The target is an outer membrane protein with a beta-barrel domain, from Bacteroides fragilis. An antibody Fv is modelled against a patch of its strands and loops, where tyrosines lie among charged residues.

Target sequence: MKLNNIKTGLLLAGLLLLFGNVKAQDNPFKPEWFVSGGINGVTALNGSANNILGGKVSGGVWLNKIIGLRVDAEAGNVWLKGGYNAVTVGAGADILVNLMKNYTDENRKFRLNAIFGLGYNYYSFGDDYPRLSKTNTMSGNFSLQAAFRLNSHLSIFAEPGIKISTKFYDIENKDDVFAGGMMTVGVIYKF

Starting binder: VH: QVQLVQSGAEVKKPGSSVKVSCKASGYTLDQYGNSWVRQAPGQGLEYLGYIIVDLGAINYNEKFKGRVTITADKSTSTAYMELSSLRSEDTAVYYCARRVGDKRTNISKQVWGQGTMVTVSS VL: DVVMTQSPLSLPVTLGQPASISCRSSQSLEDIFGENNLNWFQQRPGQSPRRLIYKASIRASGVPDRFSGSGSGTDFTLKISRVEAEDVGVYYCMQWFDGQMTFGQGTKLEIK

Co-folded model of the target and the binder:
Amino acid sequence: MKLNNIKTGLLLAGLLLLFGNVKAQDNPFKPEWFVSGGINGVTALNGSANNILGGKVSGGVWLNKIIGLRVDAEAGNVWLKGGYNAVTVGAGADILVNLMKNYTDENRKFRLNAIFGLGYNYYSFGDDYPRLSKTNTMSGNFSLQAAFRLNSHLSIFAEPGIKISTKFYDIENKDDVFAGGMMTVGVIYKF
Amino acid sequence: QVQLVQSGAEVKKPGSSVKVSCKASGYTLDQYGNSWVRQAPGQGLEYLGYIIVDLGAINYNEKFKGRVTITADKSTSTAYMELSSLRSEDTAVYYCARRVGDKRTNISKQVWGQGTMVTVSS
Amino acid sequence: DVVMTQSPLSLPVTLGQPASISCRSSQSLEDIFGENNLNWFQQRPGQSPRRLIYKASIRASGVPDRFSGSGSGTDFTLKISRVEAEDVGVYYCMQWFDGQMTFGQGTKLEIK
Repeated sequence: MKLNNIKTGLLLAGLLLLFGNVKAQDNPFKPEWFVSGGINGVTALNGSANNILGGKVSGGVWLNKIIGLRVDAEAGNVWLKGGYNAVTVGAGADILVNLMKNYTDENRKFRLNAIFGLGYNYYSFGDDYPRLSKTNTMSGNFSLQAAFRLNSHLSIFAEPGIKISTKFYDIENKDDVFAGGMMTVGVIYKF
Repeated sequence: QVQLVQSGAEVKKPGSSVKVSCKASGYTLDQYGNSWVRQAPGQGLEYLGYIIVDLGAINYNEKFKGRVTITADKSTSTAYMELSSLRSEDTAVYYCARRVGDKRTNISKQVWGQGTMVTVSS
Repeated sequence: DVVMTQSPLSLPVTLGQPASISCRSSQSLEDIFGENNLNWFQQRPGQSPRRLIYKASIRASGVPDRFSGSGSGTDFTLKISRVEAEDVGVYYCMQWFDGQMTFGQGTKLEIK
């Protein structure tokens, strides 16, 4: 248990150090800061009818032409199977990888990025629902972001992906995770 | 118009068990949670546990964990609460309760059964 | 577990007069959204309980407007502006914020 967490932390730390080295080797590229906002939806894939619809705002930086970092904040409504509702708020952190290294933003309006993220959500339930035994979840996600540049500062994007999350309620069966498809659509503003 | 009809009063000896049923009419149990609460004579309300059939979610009050078992039969729209190793302190009226209303809203009524008196005589 | 403490435990009131019941929790019932997760229930003699107030101040459907709730954090109050004969019974505060449902001891409201 402890060794697996240490190996994961070292792997993430190693990836961050590697990104720093790449940045130092790309002298003409200045870091590009951005913000984004959009509508986010999640729907269950593994037999649970758990649906989330809300908004997501993000801020981040491209460290070089390949690697970016992003933090997220989200809020939304949750509809559980059995008629239960909740409101969720969450935060996340992501690594972005540009998949189109052969072309720059100057010559192309289209970008394709892979996104790997970790997230944390808090849930608040409706009026007299029984409070489930857990109110927080931790999650991992993977997305592909397709972005289309409208001008030098603005892009529109779609970000389909998958999310694997701990559940916020106890279940007698052995399946301790929620798996869902997710989609975010919105706008990116580059400084 | 949803009604919860509970099983009849029971008299039990210490050390035995009791199983109280709660049948929903008009709706099925699989869509909404069912909670169990008891009330000793002249005393306040005390939570036992709940079940949400559609989620497979079950929660027990830690005070009763190990002695209480909550189950449901979806085909008969009936929830059950079984309390084992009965003591005289377990003498109480046992209630089931559930939500009634729109599946997608959090505005609802709570519906309670009529109560089941369980008497544990030493 | 969150301990809920009501006061008074017995409340004789003259018809048409106001009544006030206090409830204190051992932990804050305020969530990160600023909502207070406190419920008030009424149990008339020989009847099952019914909910009067949720989220500390919101009246449940079908509850007369003479009932009102207030408070935040750990201190909450149920008020009845003009007590009627049908209001006789026991009143409970209840929390479902911490996963384990817990109730106050109850306040018995009686007509003098």

All structures and binding effects here are computed, and none is measured. H: and L: mark the binder's heavy and light chains, each numbered sequentially; unprefixed residues are the target's. Each round alters the incumbent, the best design so far.

## Round 1

Would L:phenylalanine 97 to tryptophan make the complex more or less stable?

It is predicted to be about equally stable. Both rings lie against Arg131 from CDR-L3, although the variant loses the backbone hydrogen bond to it. The starting design stays.

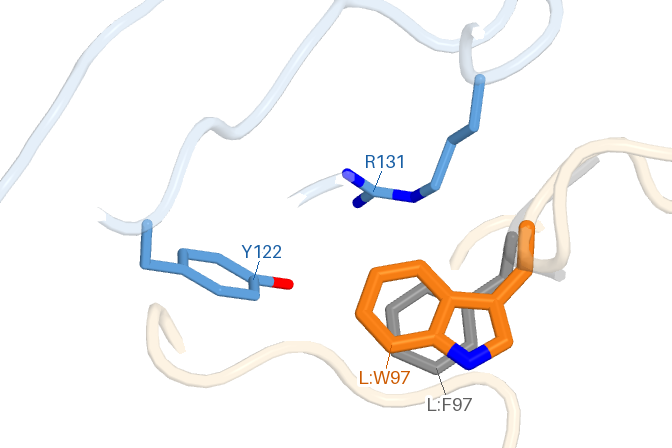
L:phenylalanine 97 to tryptophan, old side chain gray and new orange, with target Tyr122 and Arg131 in blue. Throughout, dashed lines are the polar contacts of just the one model drawn; only those that persist from model to model count as bonds in the text.

## Round 2

Does H:tyrosine 32 to phenylalanine belong under stronger binder, weaker binder or no change?

No change is predicted, so tyrosine stays. This CDR-H1 residue only grazes Gly82 and Tyr84, and phenylalanine still grazes Tyr84, suggesting that the hydroxyl contributes little.

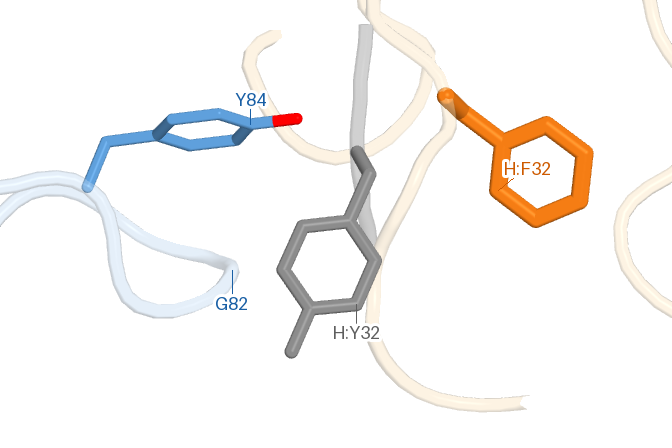
H:tyrosine 32 to phenylalanine, with Gly82 and Tyr84.

## Round 3

Would I regret ordering H:arginine 99 to isoleucine?

Probably; predicted binding worsens, and the change is dropped. From CDR-H3, arginine forms salt bridges with Asp127 and Asp128 and rests against Tyr129. Isoleucine cannot pair with those acids, but the variant cannot be placed reliably, so that explanation is tentative.

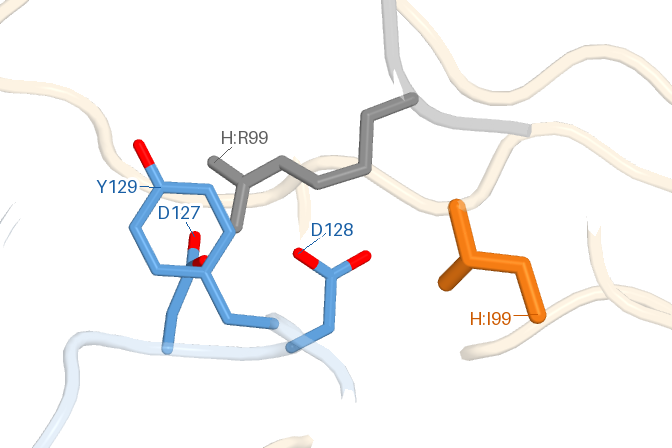
H:arginine 99 to isoleucine, overlaid on the earlier pose, with Asp127, Asp128 and Tyr129.

## Round 4

Is L:tryptophan 96 to asparagine a gain, a loss or neutral for binding?

It is a predicted gain and becomes the incumbent. The CDR-L3 tryptophan lies against Tyr129, Pro130 and Arg131; asparagine instead hydrogen-bonds to the Asp128 backbone. H:Ser35 now meets Tyr129, and H:Tyr50 bonds to the Arg131 backbone, though L:Phe97 loses its packing against Arg131. A smaller, polar residue may let this target loop settle better.

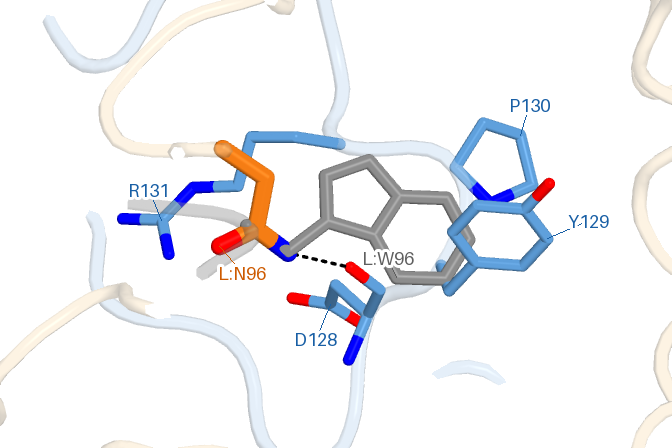
L:tryptophan 96 to asparagine, with Asp128, Tyr129, Pro130 and Arg131.

## Round 5

With H:arginine 99 to leucine, does the binder become less sticky?

Yes, it is modelled as less sticky, so arginine stays. In this incumbent, arginine leans on Asp127, whereas leucine finds no lasting contact. H:Val100 picks up Tyr84, but H:Ser35 and H:Gln110 lose Tyr129, suggesting that arginine also supports its neighbours' contacts.

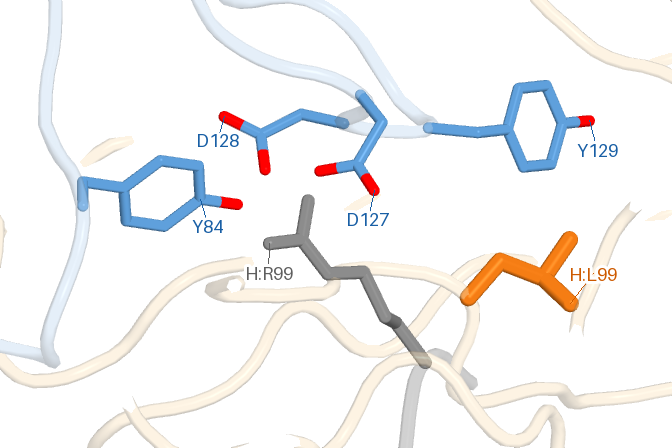
H:arginine 99 to leucine, with Tyr84, Asp127, Asp128 and Tyr129.

## Round 6

If H:tyrosine 32 to leucine goes in, is the complex more or less stable?

Computed stability is about equal, and the incumbent stands. Tyrosine now rests on Gly82, while leucine has no settled partner. H:Ser35 loses Tyr129 as H:Arg99 gains Tyr84, perhaps an even trade.

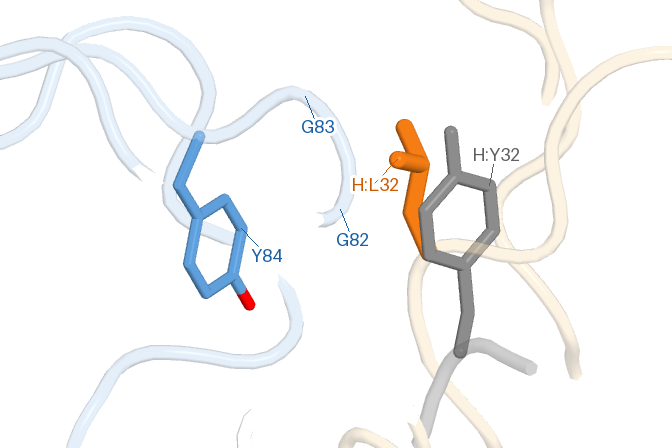
H:tyrosine 32 to leucine, with Gly82, Gly83 and Tyr84.

## Round 7

Which bin takes L:glycine 99 to threonine: stronger, weaker or unchanged?

Unchanged, by prediction, so glycine stays. Threonine turns faint CDR-L3 contacts with Arg131 and Ser133 into close packing. However, hydrogen bonds from H:Tyr50 to Ser133 and H:Ile58 to Asp170 disappear, possibly cancelling the benefit.

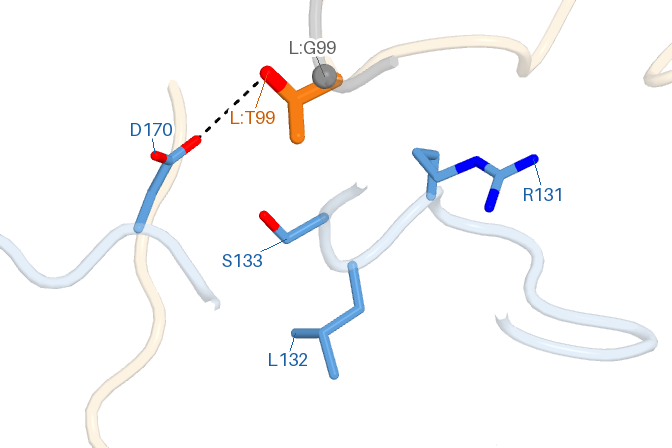
L:glycine 99 to threonine, with Arg131, Ser133 and Asp170.

## Round 8

Is H:glutamine 110 to isoleucine an order I'd regret?

No, it improves predicted binding and is carried forward. Both CDR-H3 residues touch Tyr129, but a hydrophobic side chain plausibly suits the aromatic ring better than an amide does. H:Arg99 also gains a hydrogen bond to the Tyr129 backbone.

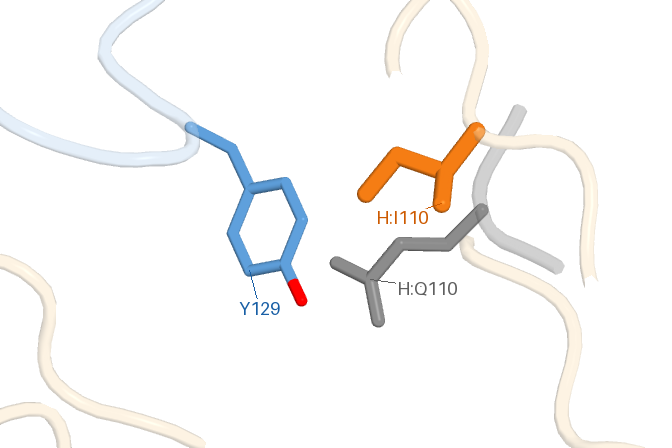
H:glutamine 110 to isoleucine, with Tyr129.

## Round 9

Which label fits L:asparagine 37 to tryptophan: gain, loss or neutral?

The prediction is neutral, and asparagine stays. In CDR-L1, a hydrogen bond to Arg131 gives way to packing against it. H:Arg99 gains a salt bridge with Asp128 but loses its bonds to the Gly83 and Tyr129 backbones, so the exchanges may balance.

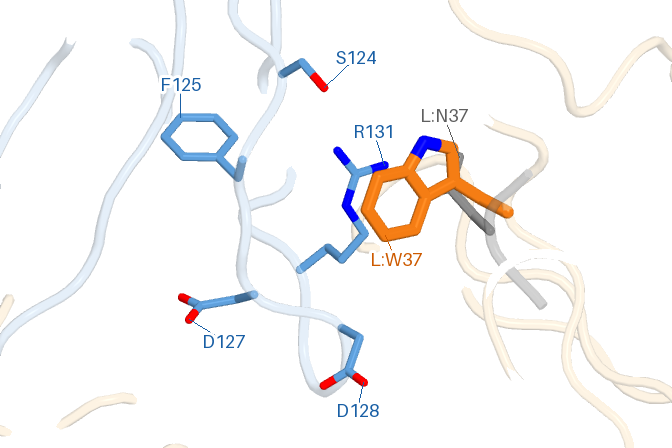
L:asparagine 37 to tryptophan, with Asp127, Asp128 and Arg131.

## Round 10

Does H:arginine 99 to methionine leave the binder less sticky?

Yes, far less sticky in the prediction, and it is discarded. Arginine bonds to the Gly83 and Tyr129 backbones and touches Asp127. Methionine, which cannot donate such bonds, meets Pro130 instead. The binder shifts, with H:Ser35 and H:Ile110 losing contacts to Tyr129, and H:Ser108 its bond to Asp127. A long, flexible side chain is apparently not enough.

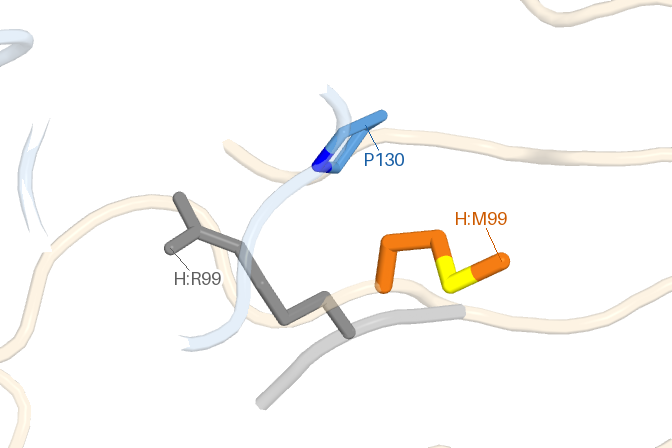
H:arginine 99 to methionine, with Pro130 and the old binder overlaid on the new pose.

## Round 11

Would the complex be more or less stable with H:alanine 97 to valine?

It is expected to be about as stable, so alanine stays. At the base of CDR-H3, valine presses on Tyr129, which alanine only brushes. Possibly offsetting this, H:Arg99 loses its packing against Asp127 and L:Asn96 its bond to the Asp128 backbone.

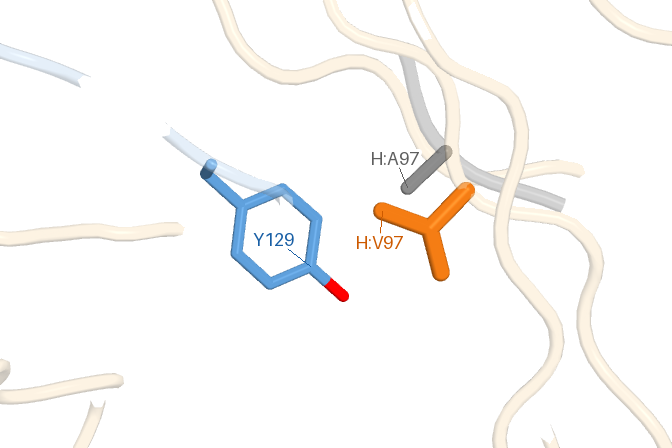
H:alanine 97 to valine, with Tyr129.

## Round 12

Taken together, do H:glycine 101 to tyrosine and L:isoleucine 32 to leucine sort as stronger, weaker or unchanged?

They give a stronger predicted binder, and both are kept. In CDR-L1, leucine preserves the packing against Tyr122 and adds a hydrogen bond to it through its own backbone. Neither CDR-H3 residue touches the target consistently, and L:Asn96 loses its bond to the Asp128 backbone. Neither change is tested alone, so neither can take the credit.

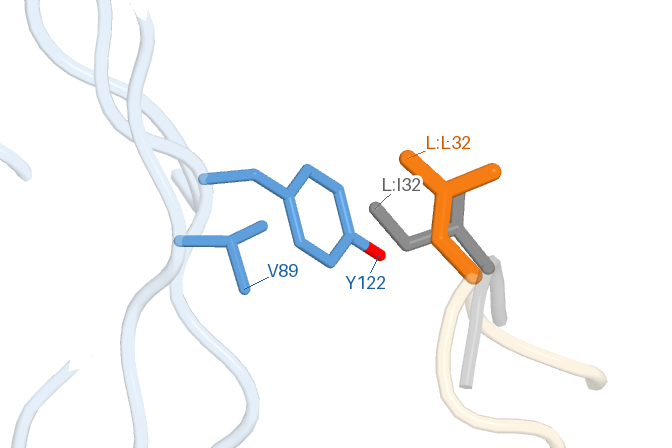
L:isoleucine 32 to leucine, with Val89 and Tyr122.

## Round 13

Would I be sorry to order L:asparagine 37 to tyrosine?

Not really; predicted binding is about the same, and the incumbent holds. Tyrosine swaps the hydrogen bond to Arg131 for one to the Phe125 backbone and lies against Asp128 and Arg131. Lost bonds from H:Leu55 to Tyr169 and H:Arg99 to Asp127 may offset that packing.

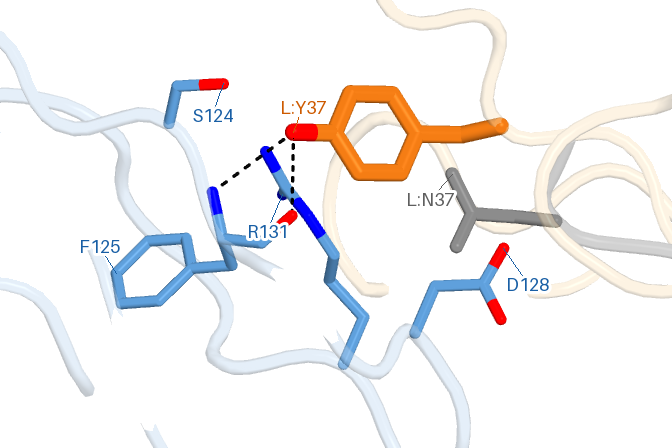
L:asparagine 37 to tyrosine, with Phe125, Asp128 and Arg131.

## Round 14

Does L:leucine 32 to methionine count as gain, loss or neutral?

It is computed to be neutral, so leucine stays. Both offer Tyr122 a hydrophobic surface and the same backbone hydrogen bond, which probably explains the tie.

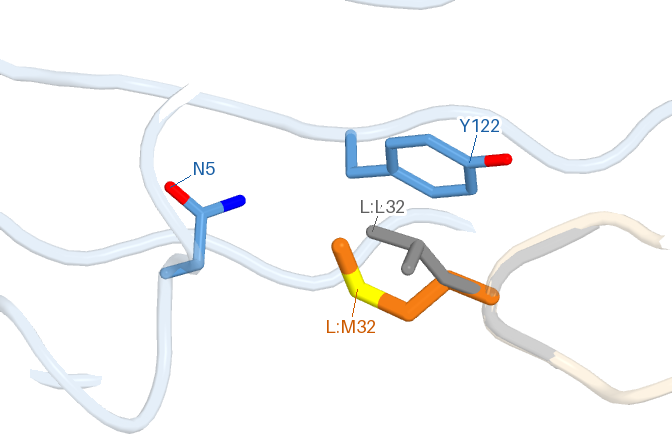
L:leucine 32 to methionine, with Asn5 and Tyr122.

## Round 15

Is the binder less sticky after L:glycine 99 to valine?

No, it is predicted to be stickier and becomes the incumbent. Glycine skims Arg131 and Leu132, whereas valine sits against Arg131 and Ser133. L:Met101 also reaches Arg131, and L:Asn96 regains its bond to the Asp128 backbone. Arg131 loses its bond with L:Asn37 but is no longer near the positive L:Lys55. Similarly shaped threonine makes the same direct contacts without benefit, so the difference may lie in valine's nonpolar surface or in the intervening changes.

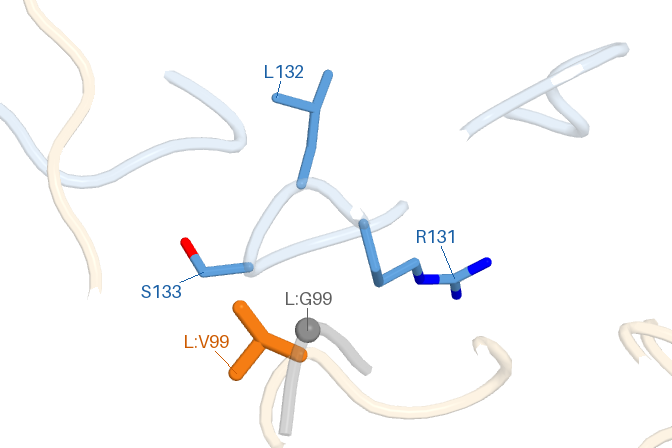
L:glycine 99 to valine, with Arg131, Leu132 and Ser133.

## Round 16

Does H:arginine 99 to phenylalanine give a more or less stable complex?

The modelled complex is less stable, so arginine remains. The ring keeps contact with Asp127 and Tyr129 but cannot reproduce arginine's hydrogen bonds to their backbones or to that of Gly83, the likely cause. L:Val99 also loses Arg131.

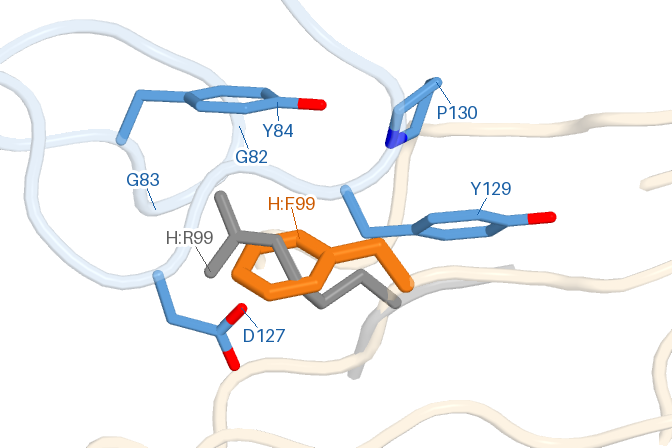
H:arginine 99 to phenylalanine, with Gly83, Asp127 and Tyr129.

## What does this target want?

The best design comes from round 15 and carries H:Tyr101, H:Ile110, L:Leu32, L:Asn96 and L:Val99. Its predicted binding is far better than the starting design's, with moderate confidence in the interface.

Final binder: VH: QVQLVQSGAEVKKPGSSVKVSCKASGYTLDQYGNSWVRQAPGQGLEYLGYIIVDLGAINYNEKFKGRVTITADKSTSTAYMELSSLRSEDTAVYYCARRVYDKRTNISKIVWGQGTMVTVSS VL: DVVMTQSPLSLPVTLGQPASISCRSSQSLEDLFGENNLNWFQQRPGQSPRRLIYKASIRASGVPDRFSGSGSGTDFTLKISRVEAEDVGVYYCMQNFDVQMTFGQGTKLEIK

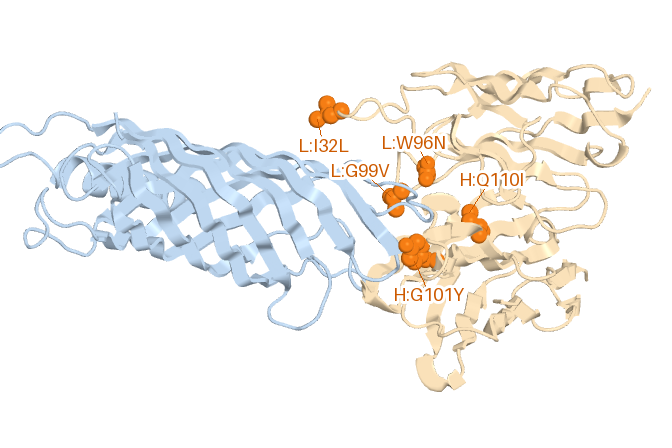
The final complex, target pale blue and binder pale orange, with side chains that differ from the start as orange spheres.

The predictions favor surrounding the loop from Asp127 to Ser133 with hydrogen-bond donors and modest hydrophobic side chains. H:Arg99 and L:Asn96 bond to its backbone, H:Ile110 and H:Ser35 meet Tyr129, and H:Tyr50, L:Val99 and L:Met101 gather around Arg131, while L:Arg51 pairs with Asp127. On the strands, the modelled interface uses nonpolar packing: L:Phe33 and either L:Leu32 or L:Met32 against Tyr122, and H:Ile52 and H:Leu55 against Tyr84. The benefit of L:Leu32 and H:Tyr101 is seen only as a pair.

The predictions disfavor every hydrophobic replacement tried for H:Arg99, and bulky tryptophan in place of L:Asn96. They are indifferent to the swaps tried at H:Tyr32, and to extra bulk at H:Ala97, L:Asn37 or L:Phe97, where new contacts come at the expense of old ones.